# Swaps in a nanobody against the antiterminator Rof

The nanobody covered a surface of Rof, a transcriptional antiterminator from a Flavobacteriales bacterium, where a helix lay beside a strand near the C-terminus. This patch mixed charged and nonpolar side chains with accessible backbone.

Target sequence: MSDYDPIDCSLYDRYEAAATLRQLVELRLTDGTLRTGRIRDLQVRDKVEWMVLDQTPDIRLDMISEMRILM

Starting nanobody: QVQLQESGGGLVQAGGSLRLSCTASGRTFSIEPMGWFRQAPGKEREFVATVSWSGSYTDYADSVKGRFTISRDNAKNTVYLQMNSLKPEDTAVYYCAASNIVTPDPRTNYQYWGQGTQVTVSS

Folding the sequences together gives this model.
């Protein structure tokens, strides 16, 4: 289990804006995996930051290398 | 498809001010960062400034910090670059840029570009 590295506040704010707009996104994770979903929320649980999306498991914010805004 | 249209370039004396504007059209709801780059004669295009959609994050090249200010009006789909205390070395073609990709490094990964506007600063 990796230690969590909090993302920069400015990056968090950009993800939060996308969540507010309920945008459909394609996420490239740090392991190269692609996930697509509509952002519903950002949450902090036990000092770990998560992106909550429709129809895909929650994703740690520190595991996202790129977020492409689709809609 | 996003189209970018710059305006506000021109000739100005050293120490003067100029305000650039860039208006986006098309699928503008997908644009996250907008920014400005510049290219002087004989040089590579370089980063100048960027602003996030919410305006909460801005970044500037060291060479323009304290003199240039980027801002954004989402109701008009427009980004501005206020350039104060201009120097001859600020002479360049200034390009508006935009992205639908959010990354940890906001200085890279811009997909949409304007045609550029000339800024000339005379000594």
């Amino acid at each position: 289990m990796s230690d969590y590295d909090p993302i920069d506040c400015s990056l968090y704010d950009r993800y939060e804006a996308a969540a507010t707009l309920r945008q459909l996104v394609e996420l490239r994770l740090t392991d190269g995996t692609l996930r697509t979903g509509r952002i519903r929320d950002l949450q902090v649980r036990d000092k770990v930051e998560w992106m909550v999306l429709d129809q895909t498991p929650d994703i740690r914010l520190d595991m996202i290398s790129e977020m492409r805004i689709l809609m | 498809q996003v189209q970018l249209q710059e305006s506000g370039g021109g000739l100005v004396q050293a120490g003067g001010s100029l305000r650039l504007s860039c208006t986006a059209s098309g699928r503008t709801f997908s644009i996250e960062p907008m920014g400005w780059f510049r290219q002087a004669p004989g040089k590579e295009r370089e980063f100048v400034a960027t602003v996030s959609w919410s305006g909460s994050y801005t970044d500037y090249a060291d060479s323009v910090k304290g003199r240039f200010t980027i801002s954004r009006d989402n109701a008009k789909n427009t980004v501005y670059l206020q350039m104060n205390s201009l120097k001859p070395e600020d002479t360049a073609v200034y390009y508006c840029a935009a992205s639908n990709i959010v990354t940890p490094d906001p200085r890279t990964n811009y997909q949409y570009w304007g045609q550029g506007t000339q800024v000339t600063v005379s000594s």

Residues were numbered sequentially along each chain, without an antibody scheme. Binder CDR3 followed the target strand around Met67 and Ile69, CDR2 met the helical face bearing Ser10, Arg14 and Leu21, and CDR1 reached Gln23 and Ile69 through Met71.

All structures and binding effects here came from computation, and none was measured. Every swap was made in the binder and compared with the parent, the best design up to that point.

## Design 1: p.Ser30Met and p.Val102Phe

With p.Ser30Met and p.Val102Phe, predicted binding went down sharply. In the parent, CDR1 Ser30 rested against target Ile69, while CDR3 Val102 sat among target Arg14, Tyr15 and Met67, hydrogen bonding backbone to backbone with Met67. The variant could not be placed reliably. A phenyl ring may have overfilled the valine's site, though methionine could share the blame.

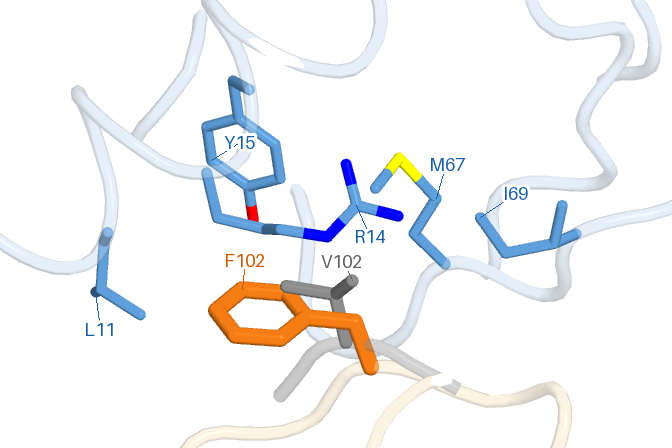
Close-up of p.Val102Phe with target Arg14, Tyr15 and Met67, showing the old side chain in gray, the new one in orange and target residues in blue. Each close-up shows one of several predicted models, with close polar atoms joined by dashes; the text goes by what most predictions agree on, which may be fewer bonds.

## Design 2: p.Tyr57Lys and p.Pro106Thr

For the p.Tyr57Lys and p.Pro106Thr variant, the modelled interface bound worse. CDR2 Lys57 hydrogen bonded to target Ser10, where tyrosine had leaned, and CDR3 Thr106 lost proline's faint contact with target Arg14. Binder Trp53 replaced Ser52 against Arg14, while CDR3 let go of target Tyr15 and Leu11. The new bond apparently did not repay that loosening.

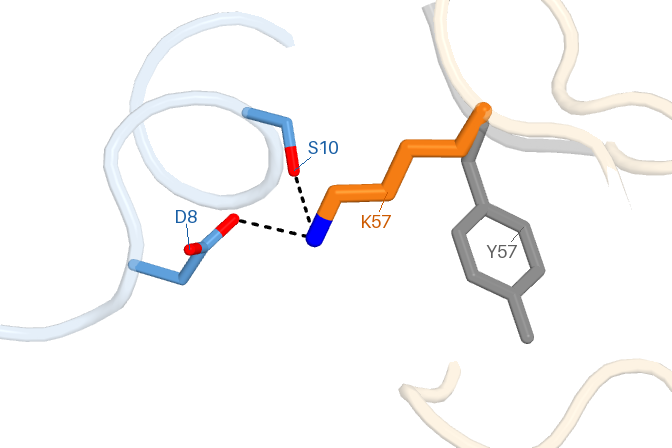
p.Tyr57Lys with target Asp8 and Ser10, the old binder laid onto the new pose.

## Design 3: p.Ser30Lys and p.Tyr57Asp

The swaps p.Ser30Lys and p.Tyr57Asp amounted to a neutral edit for predicted binding. Binder residue 30 moved from target Ile69 to Gln23. Binder Asp57 stayed against target Ser10 and added a salt bridge to target Arg14. Gains and losses may have cancelled, and the parent was retained.

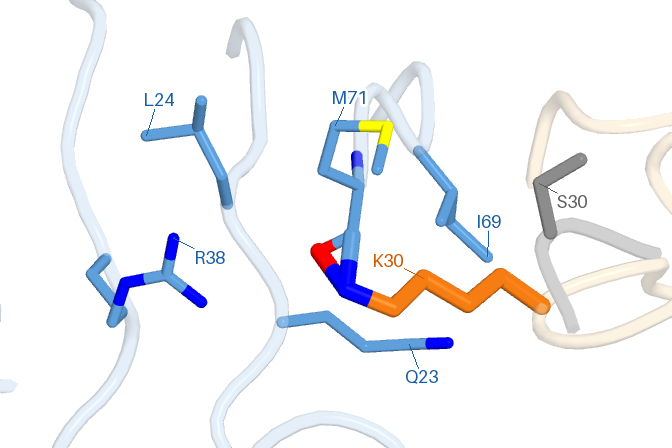
p.Ser30Lys with target Gln23, Ile69 and Met71.

## Design 4: p.Asn100Ala and p.Ile101Leu

Under p.Asn100Ala and p.Ile101Leu, computed binding fell. CDR3 Asn100 had gripped the backbone of target Ile69 with both main chain and side chain, whereas alanine only grazed the strand. Binder Leu101 kept isoleucine's contacts with target Glu66 and Arg68, making the lost hydrogen bonds the likelier cause.

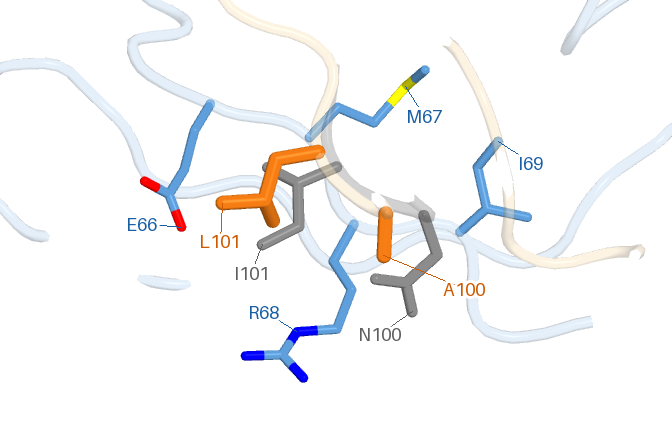
p.Asn100Ala and p.Ile101Leu with target Glu66, Met67, Arg68 and Ile69.

## Design 5: p.Glu32Arg

The p.Glu32Arg variant was predicted to bind far worse. CDR1 Glu32 had lain against target Ile69, and with arginine no trustworthy complex emerged. A longer, positive side chain near target Arg14 plausibly brought both crowding and repulsion.

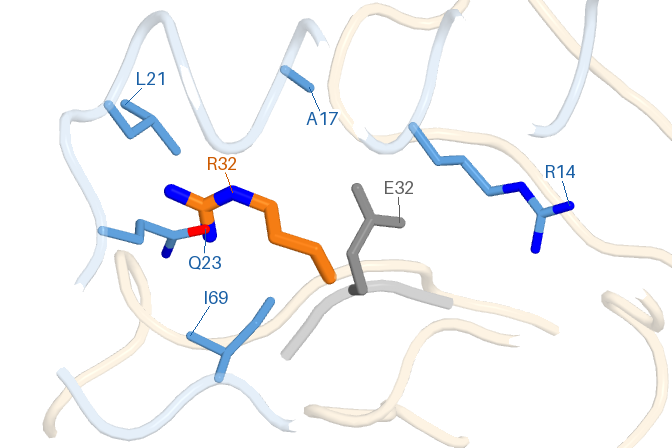
p.Glu32Arg with target Arg14, Leu21 and Ile69.

## Design 6: p.Arg27Lys and p.Phe29Tyr

Together, p.Arg27Lys and p.Phe29Tyr counted as neutral for expected binding. In CDR1, Lys27 lost arginine's hydrogen bond to the backbone of target Leu70. Tyr29 preserved phenylalanine's backbone bond to target Gln23 and its contact with target Met71. The Leu70 bond seemed dispensable in this pairing, and the parent stayed.

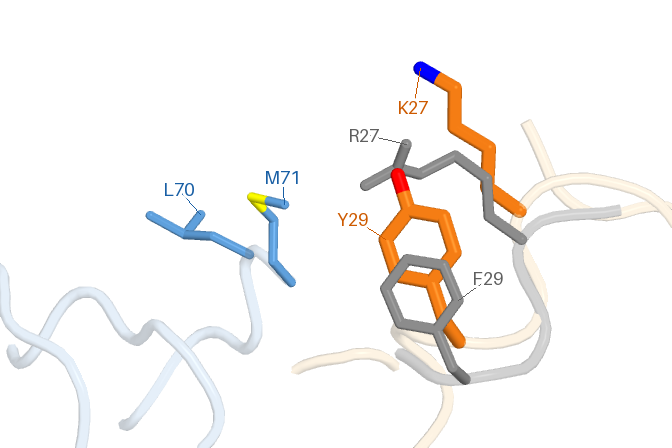
p.Arg27Lys and p.Phe29Tyr with target Leu70 and Met71.

## Design 7: p.Phe29Leu and p.Pro104Arg

With p.Phe29Leu and p.Pro104Arg, predicted binding went up. Binder Leu29 held the backbone bond to target Gln23 but lost target Met71. In CDR3, Pro104 had rested on target Leu11, while arginine reached the backbone of target Asp62 and Ile64. Its guanidinium group suits backbone carbonyls and probably drove the gain, though it was not tested alone. This design became the parent.

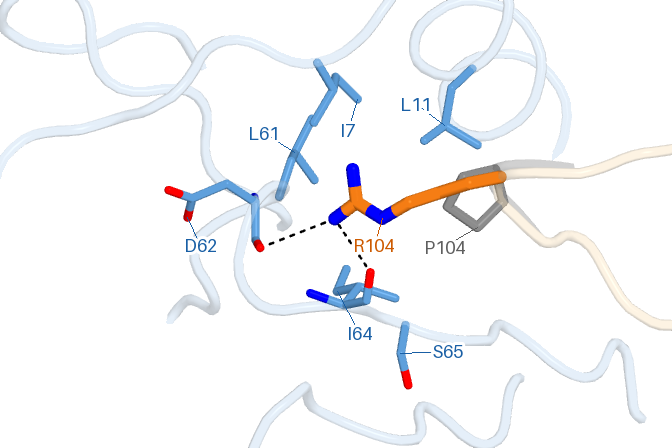
p.Pro104Arg with target Leu11, Asp62 and Ile64.

## Design 8: p.Asn100Tyr and p.Thr103Tyr

For the p.Asn100Tyr and p.Thr103Tyr variant, the computed interface bound much worse. Binder Asn100 had bonded to target Ile69, and binder Thr103 had touched target Glu66 while its backbone bonded to target Arg14. No dependable pose was found, perhaps because this close-fitting stretch of CDR3 lacked room for one or both rings.

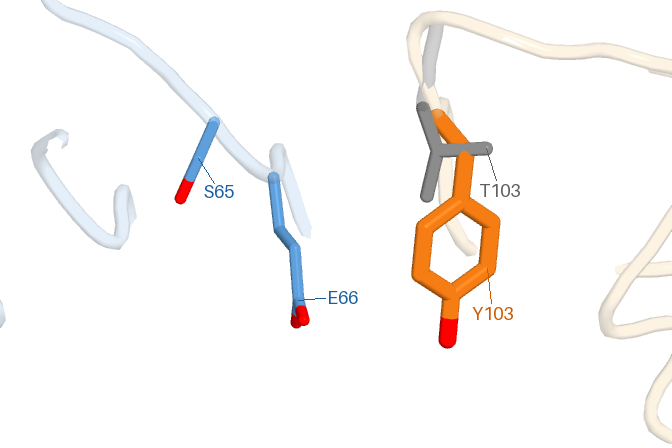
p.Thr103Tyr with target Ser65 and Glu66.

## Design 9: p.Ser52Gly and p.Val102Glu

The pair p.Ser52Gly and p.Val102Glu was a severe downgrade to predicted binding. CDR2 Ser52 and CDR3 Val102 had both touched target Arg14, and the variant's placement was uncertain. Burying a carboxylate beside target Tyr15 and Met67 was probably costly, although glycine may also have loosened CDR2.

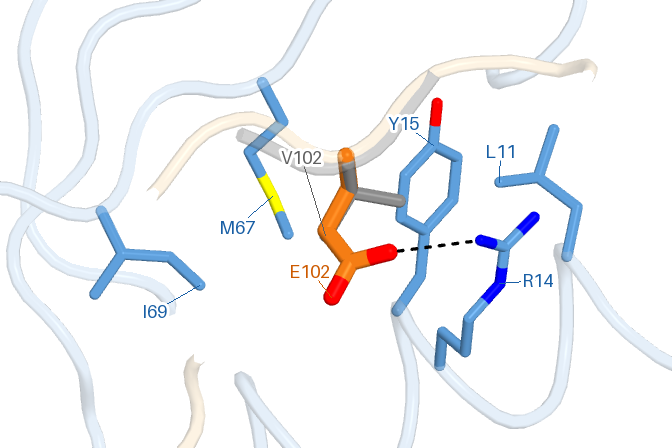
p.Val102Glu with target Arg14, Tyr15 and Met67.

## Design 10: p.Ile101His

With p.Ile101His alone, modelled binding dropped steeply. Binder Ile101 had lain across target Glu66 and Arg68, and histidine yielded no credible complex. Those charged residues have nonpolar stems, which presumably suited an aliphatic partner better than a polar ring.

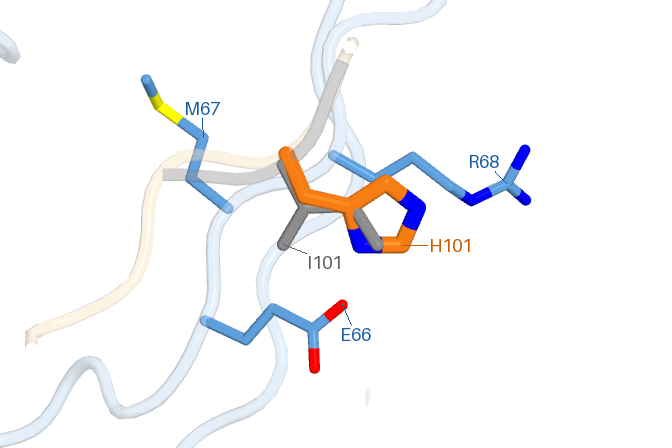
p.Ile101His with target Glu66, Met67 and Arg68.

## Design 11: p.Trp53Lys and p.Asn109Val

The p.Trp53Lys and p.Asn109Val variant was predicted to bind better. CDR2 Lys53 only brushed target Leu21, which tryptophan had covered, and CDR3 Val109 lost a marginal contact with target Glu66. Elsewhere, binder Glu32 formed a salt bridge with target Arg14, while binder Val102 left target Tyr15 and binder Thr103 lost its bond to Arg14. The benefit may therefore have been indirect. Both swaps were carried forward.

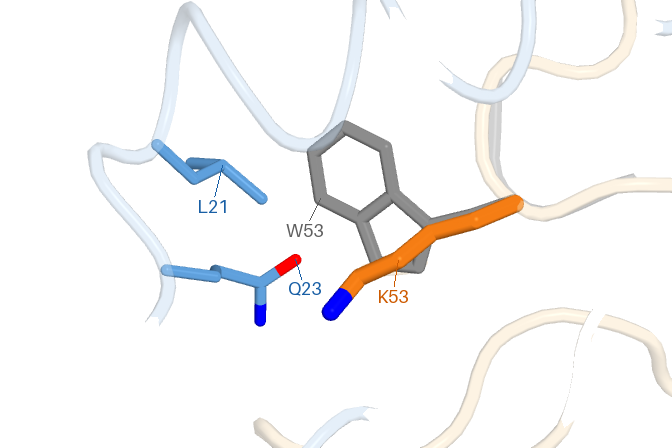
p.Trp53Lys with target Leu21 and Gln23.

## Design 12: p.Arg27Thr and p.Tyr57Lys

Combining p.Arg27Thr and p.Tyr57Lys was a downgrade to computed binding. Binder Thr27 gave up the bond to target Leu70, Lys57 remained against target Ser10, and Thr103 picked up target Glu66. Lys57 had also featured in design 2, while losing the Leu70 bond was tolerated in design 6, so suspicion fell on the positive charge near target Arg14.

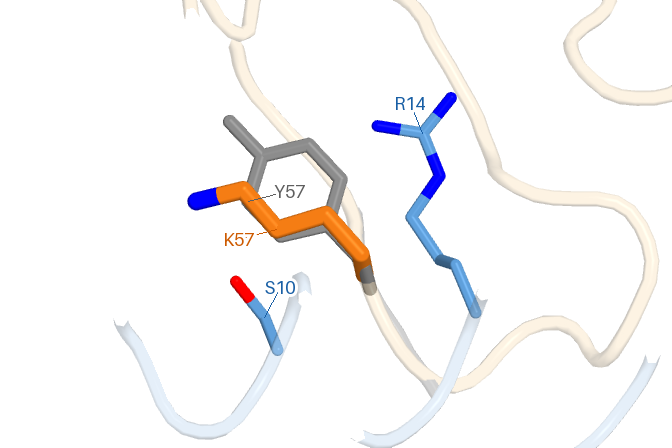
p.Tyr57Lys with target Ser10 and Arg14.

## Design 13: p.Leu29Phe and p.Arg104Pro

On making p.Leu29Phe and p.Arg104Pro, which reversed design 7, predicted binding went down. Binder Phe29 regained target Met71 but lost the bond to target Gln23. Binder Pro104 merely skimmed the surface, without arginine's bonds to target Asp62 and Ile64. This supported the earlier pair without separating its members.

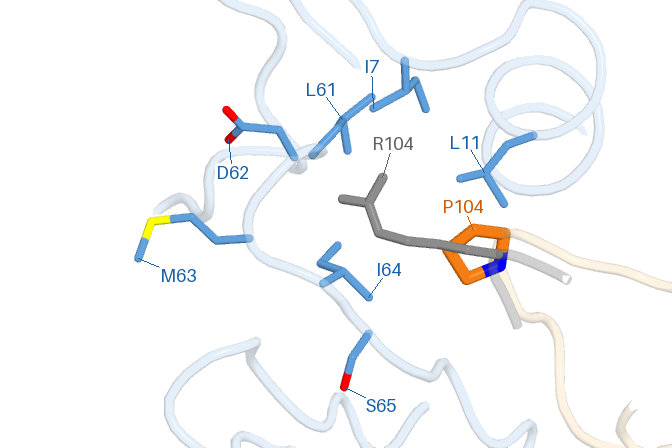
p.Arg104Pro with target Leu11, Asp62, Ile64 and Ser65.

## Design 14: p.Ser30Arg and p.Val102Thr

For the p.Ser30Arg and p.Val102Thr variant, the modelled interface bound far worse. Binder Ser30 had touched target Ile69, and binder Val102 target Arg14 and Met67, but the variant had no reliable pose. Threonine matches valine's shape, so any harm from it probably lay in burying a hydroxyl. The bulky arginine remained another suspect.

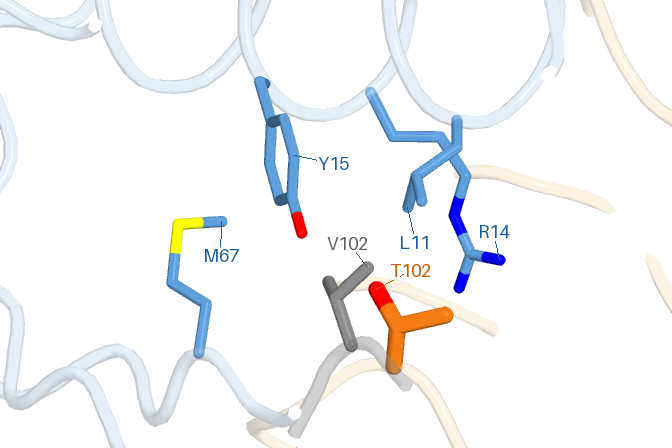
p.Val102Thr with target Arg14, Tyr15 and Met67, the variant laid onto the earlier design's pose.

## Design 15: p.Ser30Ile

The single swap p.Ser30Ile was an upgrade to predicted binding. Binder Ile30 kept serine's contact with target Ile69 and extended to target Met71, while binder Thr103 settled against target Glu66. A branched hydrocarbon seemed well matched to the nonpolar Ile69 and Met71. This design became the parent.

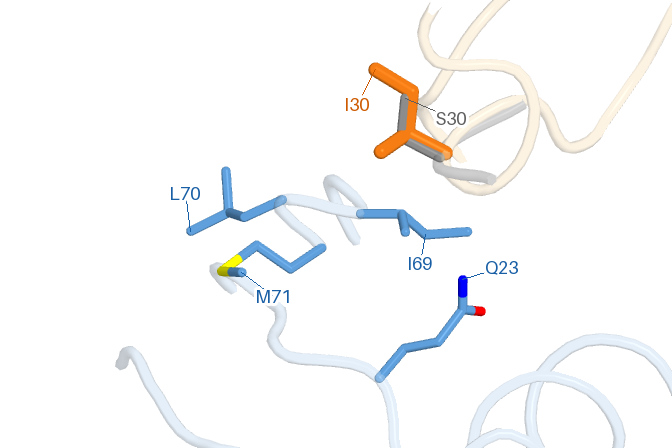
p.Ser30Ile with target Gln23, Ile69 and Met71.

## Design 16: p.Ile30Pro and p.Ile101His

With p.Ile30Pro and p.Ile101His, expected binding fell drastically. The binder's isoleucines had met target Ile69 and Met71 from CDR1, and target Glu66 and Arg68 from CDR3. The variant could not be positioned with confidence. Histidine alone had done the same in design 10, so little could be learned about proline.

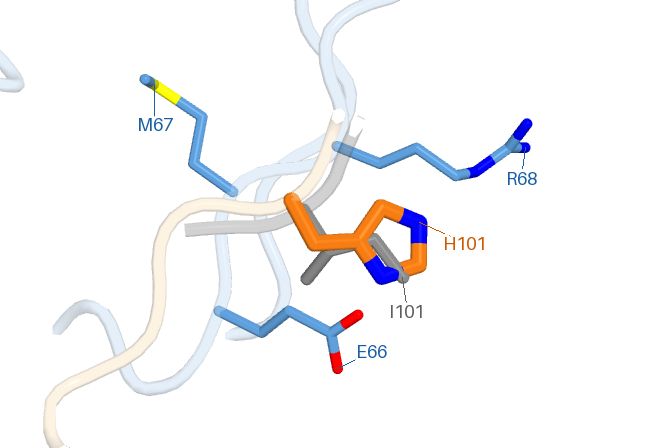
p.Ile101His with target Glu66, Met67 and Arg68.

## Design 17: p.Pro33Glu and p.Asn100Arg

The p.Pro33Glu and p.Asn100Arg variant was computed to bind much worse. CDR1 Glu33 formed a salt bridge with target Arg14, which proline had only grazed, but binder Glu32 lost its own bridge and its contact with target Ile69. Binder Arg100 kept the Ile69 bonds yet pressed against the like charge of target Arg68. Binder Arg104 shifted from target Ile64 to Ser65. Repulsion and a disturbed CDR1 were both plausible causes.

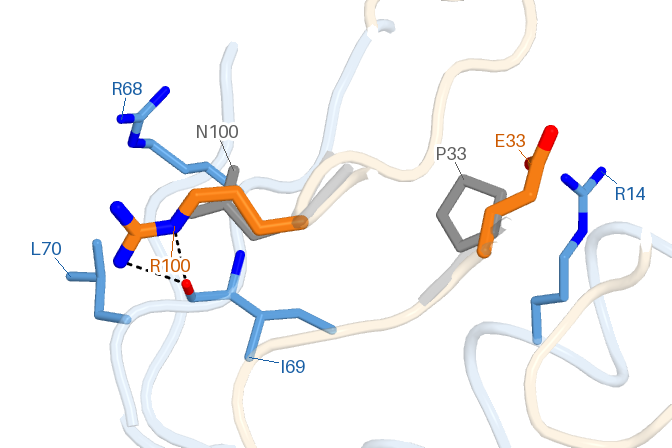
p.Pro33Glu and p.Asn100Arg with target Arg14, Arg68 and Ile69.

## Design 18: p.Pro33Thr and p.Asn100Asp

Pairing p.Pro33Thr with p.Asn100Asp was a downgrade to modelled binding. Binder Asp100 bridged to target Arg68 and kept the main-chain bond to target Ile69, but lost asparagine's side-chain bond. Binder Thr33 made no lasting contact, and Glu32 again lost its Arg14 bridge and Ile69 contact. New contacts with target Arg14 and Tyr15 evidently did not compensate.

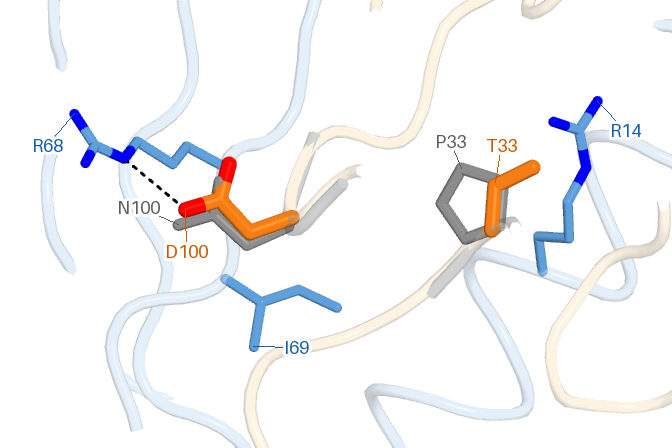
p.Pro33Thr and p.Asn100Asp with target Arg14, Arg68 and Ile69.

## Design 19: p.Pro33Leu

With p.Pro33Leu, predicted binding went far down. Leucine, like proline, scarcely reached target Arg14. Although CDR3 gained contacts, CDR1 lost its bonds to target Leu70 and Gln23, and binder Glu32 no longer lay snugly against Arg14. Proline's rigid ring probably held CDR1 in shape, which would also fit designs 17 and 18.

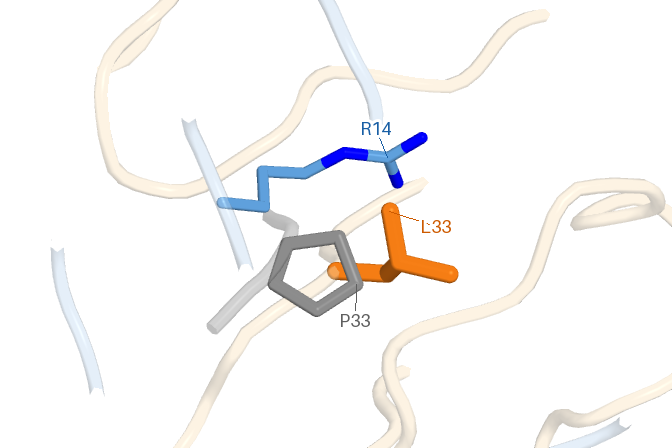
p.Pro33Leu with target Arg14.

## The resulting nanobody

Design 15 was the best overall, carrying p.Phe29Leu, p.Ser30Ile, p.Trp53Lys, p.Pro104Arg and p.Asn109Val. Its interface was modelled with confidence, and its predicted binding was far better than the starting nanobody's.

Final sequence: QVQLQESGGGLVQAGGSLRLSCTASGRTLIIEPMGWFRQAPGKEREFVATVSKSGSYTDYADSVKGRFTISRDNAKNTVYLQMNSLKPEDTAVYYCAASNIVTRDPRTVYQYWGQGTQVTVSS

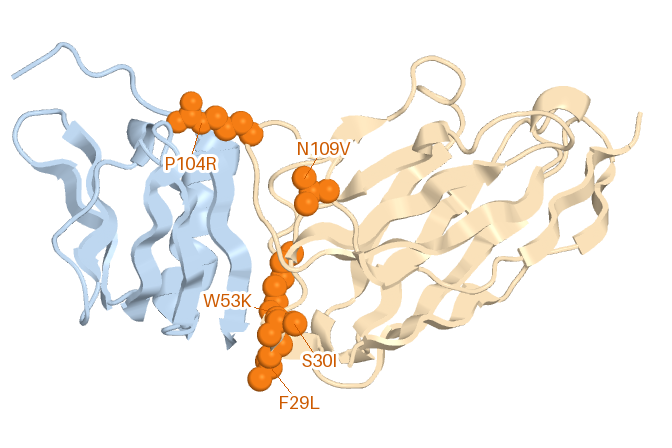
The whole final complex, with the target pale blue, the binder pale orange and side chains that differ from the start as orange spheres.

## What Rof wanted from a binder

The predictions favored a CDR3 fitted closely to the target strand. That meant asparagine at binder position 100 for the backbone of target Ile69, an aliphatic residue at 101 across target Glu66 and Arg68, and a compact, nonpolar valine at 102 against target Arg14 and Met67. Arginine at 104, alongside leucine at 29, was preferred and reached the backbone of target Asp62 and Ile64.

In CDR1, the models favored isoleucine at 30 for target Ile69 and Met71, glutamate at 32 for target Arg14, and proline at 33, apparently for loop shape. The large ring at binder position 53 was expendable, at least together with valine at 109.

The clearest swaps to avoid, each predicted to be damaging alone, were p.Glu32Arg, p.Pro33Leu and p.Ile101His. Paired swaps also cautioned against lysine at binder position 57, replacing Asn100, and bulky or polar residues at 102. A new salt bridge did not by itself ensure better predicted binding, especially when existing contacts were lost along the way.